# Mutating a nanobody against a DUF2750 protein

The target was a DUF2750 domain-containing protein from Saccharospirillaceae.

Target sequence: MTNPMTADEQQAIVQLSAEERFEYFLEQAVATGCVWTLRGDDGGVLMSAEGKECMPVWPSEAFAATWAVDDWADCAPFMIDLDAWMQRWLPGMQTDGLSVVVFPDDAEEGLVLRPKELKKAMQETQQG

Starting nanobody, numbered sequentially along the chain: QVQLVESGGGPVEAGGSLRLSCAASGRILIMFLLAWFRQAPGKEREFLSVLDPFLGETSIADSVKGRFTMSRDPAKITVYLQMNGLKPEDTAVYYCAAGLMESDELSITEDEVRDWGQGTQVTVSS

Predicted structure:
């Protein structure tokens, strides 16, 4: 059964801890076969987190879209197929020294993982 | 903004080879693609190849597949177009281009280009 998630349900998920949002992201990315990020007029959005340059990711278009406000009002959700994410994006980010911030909250906080760490977690989620 | 400077064009005899270079300066952002287009006299600009400088992947147009190859400097600041088996119909101004990725597929259209180089002339004599 797939009823659309209400705004109250979305807000409740946003209010979860960073660890809980991370687990939610893993489940949703594997179930839907994609991840979401933001793209602006000058390319993909990068955030500073834990002193690292990070690519933010969200479990859905709707969650990513909530960030297209204020300084990022000219950005839009950008979908990356899960196979492309695992085989191209994460290895490329590892090579370039970028990290991933998963499902950041309103304070731009979320778990920050190296691409190899995130790939391992996602592979484990795919296997059950 | 990305500044693009092409070089390596010039006259060449049919059957010969040229290697075009495009030096990209400015911040190379994720989701930006680098591409080669060409425009022959009296024709529309034609897509030739695209490279994702972040991911290192390339795609080449069917019309030149097997003769042209796109590659990059390991430092990701320069991309190349190796052109082999050149024919008089390859005579054109060759443009380096930069634009945003519109999907996770490796493709770019002329409309999606944000920055163009000045172009470099390739003239293939028979």
């Amino acid at each position: 059964m797939t009823n659309p998630m209400t705004a109250d349900e979305q807000q409740a998920i946003v209010q979860l801890s960073a660890e809980e949002r991370f687990e939610y992201f893993l489940e949703q990315a594997v179930a839907t076969g994609c991840v979401w990020t933001l793209r602006g007029d000058d390319g993909g959005v990068l955030m500073s987190a834990e002193g690292k340059e990070c690519m933010p990711v969200w479990p859905s278009e709707a969650f990513a879209a909530t960030w297209a406000v204020d300084d990022w009002a000219d950005c839009a959700p950008f979908m990356i197929d899960l196979d492309a994410w695992m085989q191209r994006w994460l290895p490329g980010m590892q090579t370039d020294g970028l990290s991933v911030v998963v499902f950041p909250d309103d304070a731009e906080e979320g778990l920050v993982l190296r691409p190899k760490e995130l790939k391992k977690a996602m592979q484990e989620t795919q296997q059950g | 903004q990305v500044q693009l400077v092409e070089s390596g064009g010039g006259p060449v005899e049919a059957g010969g080879s040229l290697r075009l270079s495009c030096a990209a300066s400015g911040r190379i952002l994720i989701m930006f693609l680098l591409a080669w287009f060409r425009q022959a006299p009296g024709k529309e600009r034609e897509f030739l190849s695209v490279l994702d400088p972040f991911l290192g992947e390339t795609s080449i147009a069917d019309s030149v597949k097997g003769r042209f190859t796109m590659s990059r400097d390991p430092a990701k600041i320069t991309v190349y177009l190796q052109m082999n088996g050149l024919k008089p119909e390859d005579t054109a101004v060759y443009y380096c281009a930069a634009g945003l990725m519109e999907s996770d597929e490796l493709s770019i259209t002329e409309d999606e280009v944000r920055d163009w180089g000045q172009g470099t002339q390739v003239t293939v004599s028979s």

All structures and binding effects described here were predicted by computer, and none were measured.

1. Histidine in place of Met31 (CDR1) and arginine in place of Leu55 (CDR2) were expected to lower the nanobody's affinity sharply. Met31 had nestled among the target's Arg39, Gly43, Gly44, Phe78 and Trp89, and Leu55 had also leaned on Trp89. The mutant could not be placed reliably, perhaps because polar side chains suited this aromatic patch poorly.

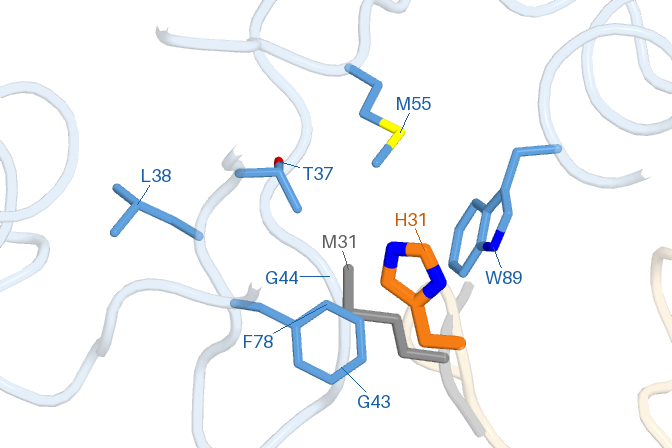
Histidine in place of Met31, overlaid on the parent's pose near target Phe78 and Trp89, with the old side chain gray, the new one orange and target residues blue. Each close-up shows one of several predicted models, with close polar atoms joined by dashes; only those that persist from model to model count as bonds in the text.

2. Leucine in place of Phe54, proline in place of Glu57 and glycine in place of Glu102 weakened predicted binding. Phe54 had lain against the target's Trp89, Met93, Asp96 and Leu98, while the glutamates had formed salt bridges with its Arg88 and Arg39, respectively. The new binding mode was uncertain, but neither proline nor glycine could have supplied the missing charge.

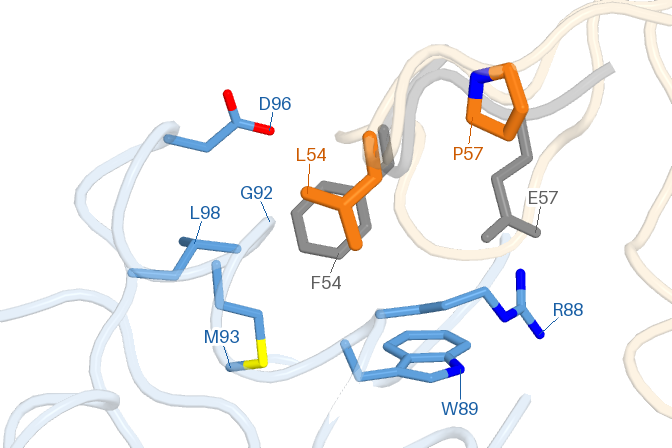
Leucine in place of Phe54 and proline in place of Glu57, near target Arg88, Trp89 and Met93.

3. Binding was modelled for valine in place of Ser103 and lysine in place of Arg114, both in CDR3, and the pair helped. Valine, like serine, only grazed the target's Phe78, and lysine lost arginine's hydrogen bond to the target's Asp41 backbone. The gain may have been indirect: the binder's Asp104 traded its previous hydrogen bonds for a salt bridge with target Arg88 and a hydrogen bond to Trp89. This mutant became the parent.

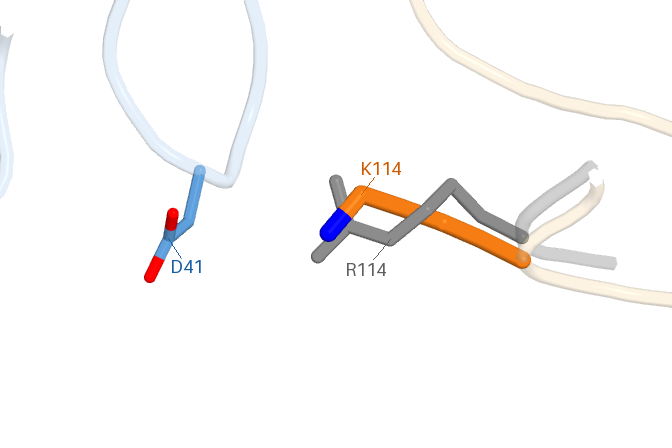
Lysine in place of Arg114, beside target Asp41.

4. For valine in place of Ile30, tyrosine in place of Phe54 and histidine in place of Leu100, the prediction was much worse. Ile30 had rested against the target's Gly44, Leu46 and Met55, Phe54 against its Leu98, and Leu100 along its Asp41–Gly43 loop. Each mutation reduced hydrophobic bulk or added polarity, but with no dependable model of the complex, none could be singled out.

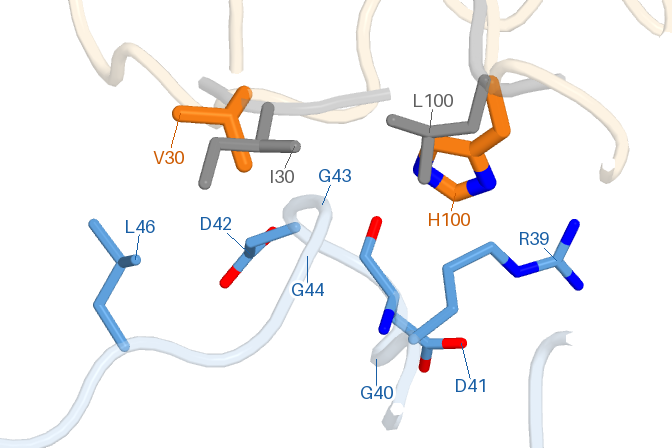
Valine in place of Ile30 and histidine in place of Leu100, overlaid on the parent's pose along target Arg39 to Gly44.

5. With methionine in place of Ile30 and serine in place of Asp104, the nanobody was predicted to bind more loosely. Methionine kept the backbone hydrogen bond to target Gly44 and reached Trp89, though it no longer packed against the glycine. Serine touched target Ile80 and bonded to Arg88 through its backbone, apparently too little to replace aspartate's salt bridge and aromatic contacts.

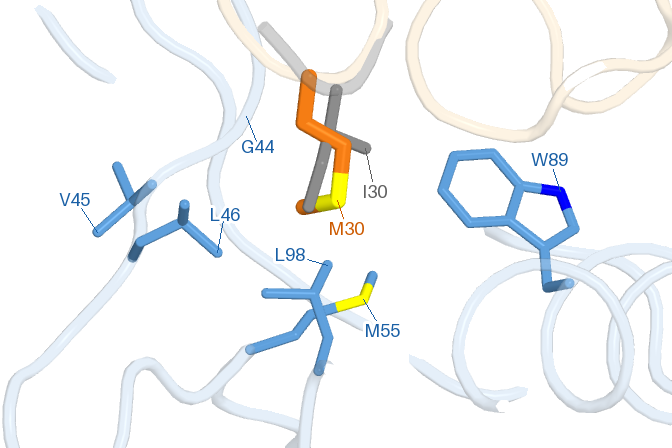
Methionine in place of Ile30, among target Gly44, Leu46, Met55 and Trp89.

6. Tryptophan in place of Ile30 and aspartate in place of Leu55 made the nanobody bind far worse in the calculations, and left its position on the target unclear. Tryptophan may have been too large for the space by the target's Leu46 and Met55. Aspartate also put a charge where leucine had covered the target's Trp89 and Gly92.

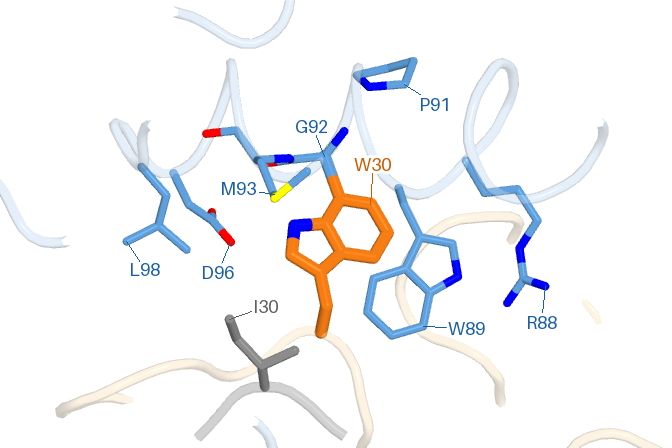
Tryptophan in place of Ile30, with target Trp89, Met93 and Leu98.

7. Phenylalanine in place of Ile30, aspartate in place of Glu57 and glycine in place of Asp104 were expected to raise affinity greatly. Phenylalanine kept isoleucine's contacts and extended to the target's Trp89 and Leu98, plausibly filling that hydrophobic pocket better. Asp57 preserved the salt bridge to target Arg88. Glycine gave up its predecessor's bridge but hydrogen-bonded to Arg88 and Trp89 through its backbone, while the binder's Asp52 gained a bridge to Arg88. The three mutations shared the credit and were carried forward in the new parent.

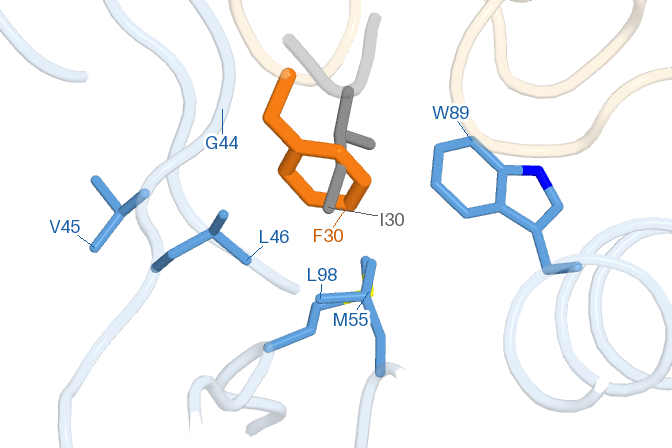
Phenylalanine in place of Ile30, among target Leu46, Met55, Trp89 and Leu98.

8. Threonine in place of Glu102 and lysine in place of Gly104 greatly weakened computed binding. No trustworthy arrangement emerged, so the explanation rested on the parent. Threonine could not reproduce the salt bridge to target Arg39, and lysine brought bulk and positive charge to where glycine's backbone had met target Arg88.

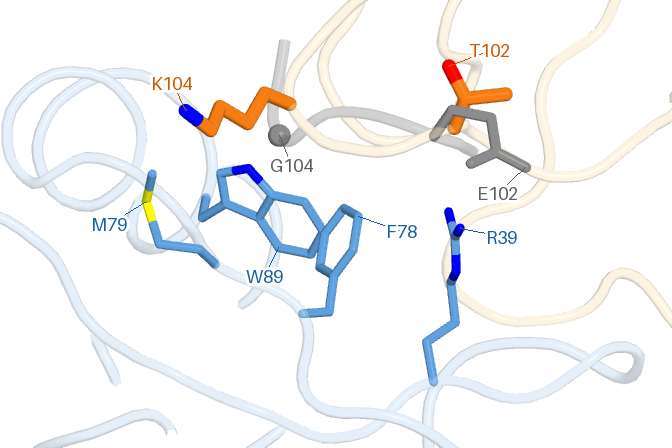
Threonine in place of Glu102 and lysine in place of Gly104, near target Arg39, Phe78 and Trp89.

9. Next came isoleucine in place of Met31 and tyrosine in place of Leu106, which hurt predicted binding badly and left the docking unresolved. Unbranched, flexible methionine had fitted among the target's Arg39, Gly44, Phe78 and Trp89, a shape that branched isoleucine might not match. Tyrosine could also have crowded target Arg88, where Leu106 had rested.

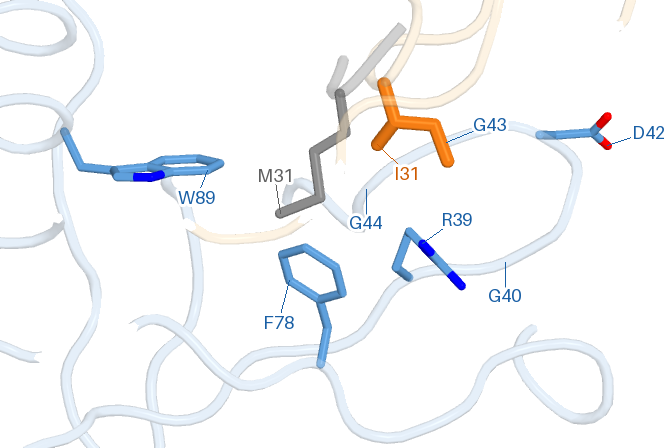
Isoleucine in place of Met31, overlaid on the parent's pose near target Arg39, Phe78 and Trp89.

10. Tryptophan in place of Phe54, with phenylalanine in place of both Leu100 and Gly104, earned a much worse forecast. In the parent, Phe54 had touched target Asp96, Leu100 had met target Arg39 and Asp41, and Gly104 had sat close against target Arg88 and Trp89. Every replacement was larger, so crowding was plausible, though the modelled complex was too uncertain to show it.

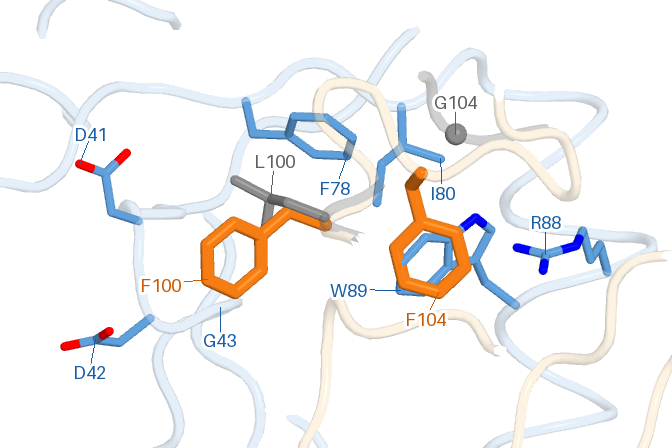
Phenylalanine in place of Leu100 and Gly104, overlaid on the parent's pose near target Asp41, Arg88 and Trp89.

11. After asparagine in place of Leu29 and tyrosine in place of Phe32, the nanobody was predicted to bind tighter. Asparagine kept leucine's contact with target Asp42 and added a hydrogen bond to its backbone. Tyrosine stayed against Asp42 but left target Gly43, which the binder's Leu100 now touched. More polar side chains seemed to suit this acidic loop, and the mutant took over as parent.

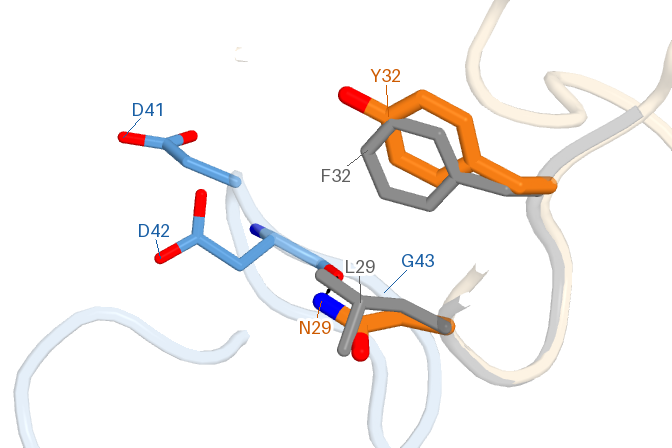
Asparagine in place of Leu29 and tyrosine in place of Phe32, beside target Asp41, Asp42 and Gly43.

12. Threonine in place of Val103 and isoleucine in place of Leu106 made modelled binding far worse. Position 103 still only brushed target Phe78, while isoleucine lost most of leucine's contact with target Arg88. The binder's Glu105 also moved away from target Asp81, which should have eased repulsion. These small changes did not explain so large a drop.

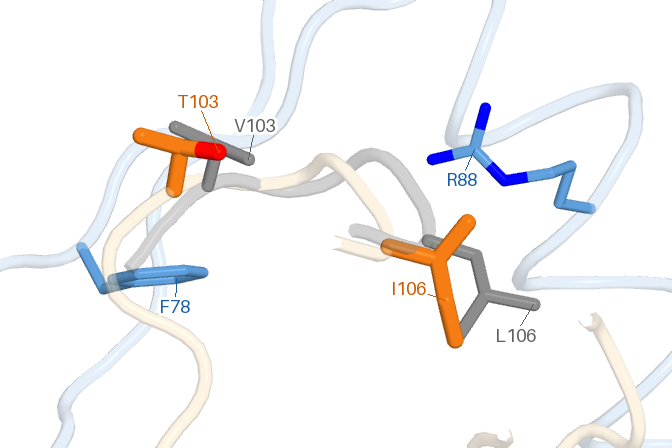
Threonine in place of Val103 and isoleucine in place of Leu106, near target Phe78 and Arg88.

13. Leucine in place of Phe30 and phenylalanine in place of Tyr32 were expected to lower affinity steeply. Leucine retained the backbone bond to target Gly44 and still met Met55 and Trp89, but lost Leu46 and Leu98, suggesting an underfilled pocket. The restored Phe32 regained target Gly43, and the binder's Leu100 lost it.

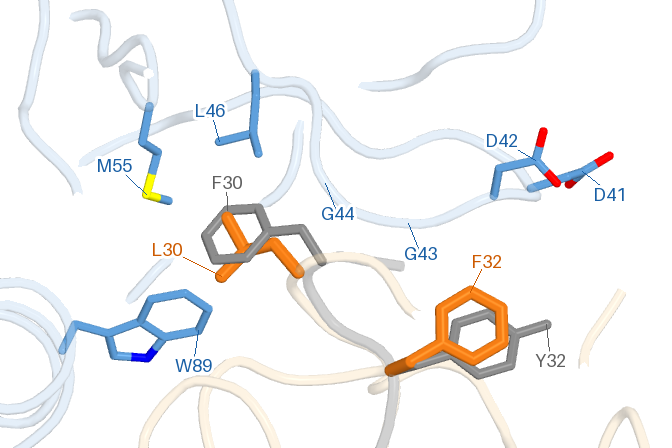
Leucine in place of Phe30 and phenylalanine in place of Tyr32, near target Asp42, Met55 and Trp89.

14. Phenylalanine in place of Leu55 and asparagine in place of Asp57 severely weakened predicted binding, with no convincing fit to the target. Leu55 had lain along the target helix at Arg88, Trp89, Gly92 and Met93, where a ring might not fit. Asparagine kept aspartate's shape but lacked the charge for its salt bridge with Arg88.

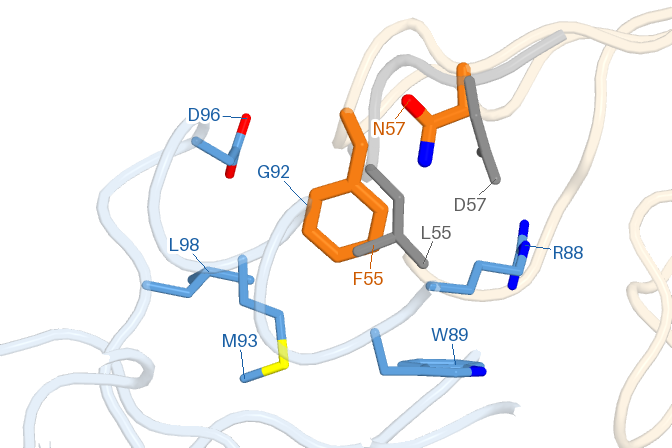
Phenylalanine in place of Leu55 and asparagine in place of Asp57, overlaid on the parent's pose near target Arg88, Trp89 and Met93.

15. The calculations turned to phenylalanine in place of Leu100 and serine in place of Gly104, which hurt computed binding. Phenylalanine kept leucine's contacts and added target Asp42. Serine kept glycine's backbone bonds, touched target Ile80 and hydrogen-bonded to the Asp81 backbone. The extra contacts left the loss unexplained.

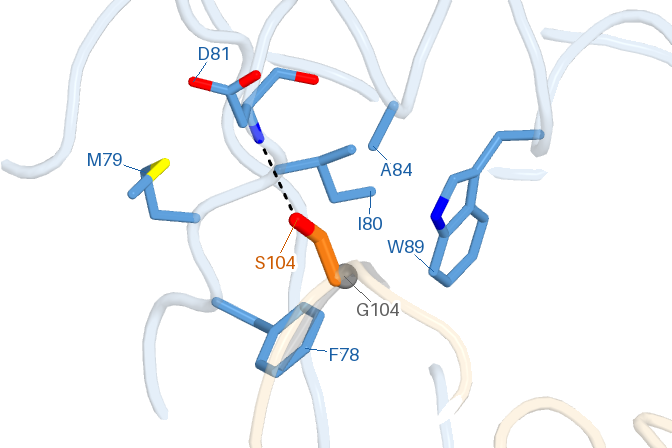
Serine in place of Gly104, near target Ile80, Asp81 and Trp89.

16. The predicted verdict on asparagine in place of Leu55 and leucine in place of Gly104 was much worse. Both new residues merely skimmed target Arg88, so Leu55's broad helix contact and Gly104's backbone bonds were gone. The binder's Asn29 and Phe30 also lost their hydrogen bonds to the target loop, suggesting a wider shift that a new salt bridge from binder Arg27 to target Glu53 did not offset.

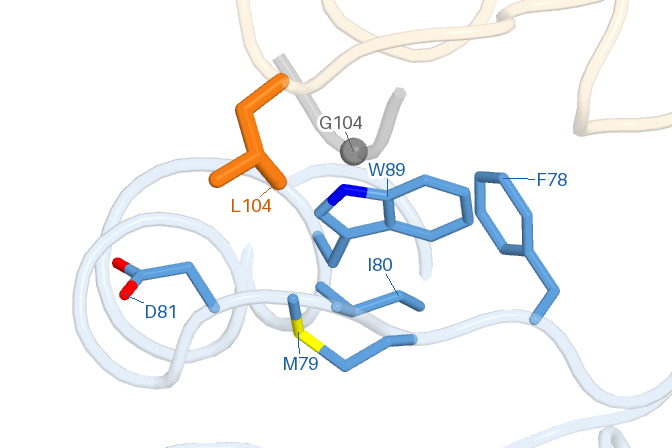
Leucine in place of Gly104, near target Phe78, Ile80 and Trp89.

17. With isoleucine in place of Phe30 and aspartate in place of Gly104, both starting residues, the nanobody was expected to bind far more loosely. Isoleucine fell short of target Leu98. Aspartate recovered its salt bridge with target Arg88, but the binder's Asp52 and Leu55 lost their hold on that arginine. This supported the value of Phe30 and Gly104 together, without separating them.

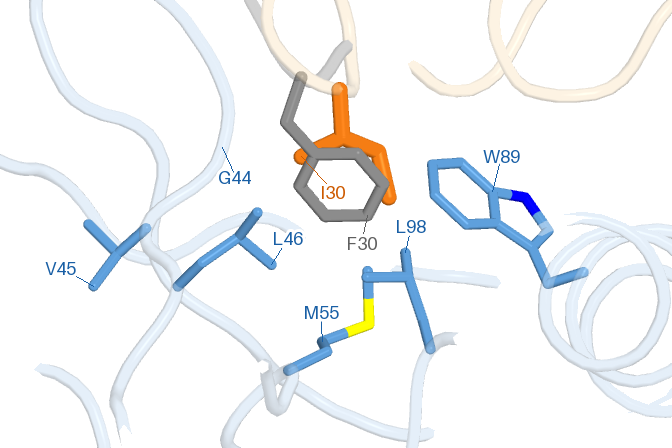
Isoleucine in place of Phe30, among target Leu46, Met55, Trp89 and Leu98.

Mutant 11 was the best design overall, with a confidently modelled interface and much stronger predicted binding than the start. It carried Asn29, Phe30, Tyr32, Asp57, Val103, Gly104 and Lys114.

Final sequence: QVQLVESGGGPVEAGGSLRLSCAASGRINFMYLLAWFRQAPGKEREFLSVLDPFLGDTSIADSVKGRFTMSRDPAKITVYLQMNGLKPEDTAVYYCAAGLMEVGELSITEDEVKDWGQGTQVTVSS

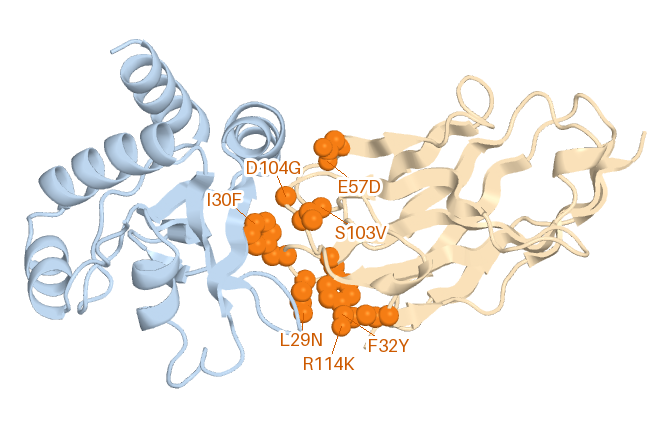
The final complex, with the target pale blue, the nanobody pale orange and side chains that differ from the start shown as orange spheres.

Mutations always came in groups, so the preferences at single positions remained inferences. The predictions favored a hydrophobic center around the target's Trp89, supplied by the binder's Phe30, Met31, Leu55 and Met101. Phe30 also reached the target's Leu46, Met55 and Leu98 while bonding to the Gly44 backbone.

Around that center, they favored acidic binder residues at 52 and 57 facing target Arg88, another at 102 facing Arg39, and Lys76 opposite target Asp96. Polar Asn29 and Tyr32 suited the target's Asp42 loop. In CDR3, the favored residues were leucines at 100 and 106 and glycine at 104, whose backbone bonded to target Arg88 and Trp89.

The changes to avoid, as far as the predictions showed, were replacing Phe30 with an aliphatic residue or tryptophan, substituting Met31 or Phe54, putting a polar or bulkier side chain at 55, removing the charge at 57 or 102, and adding a side chain at 104.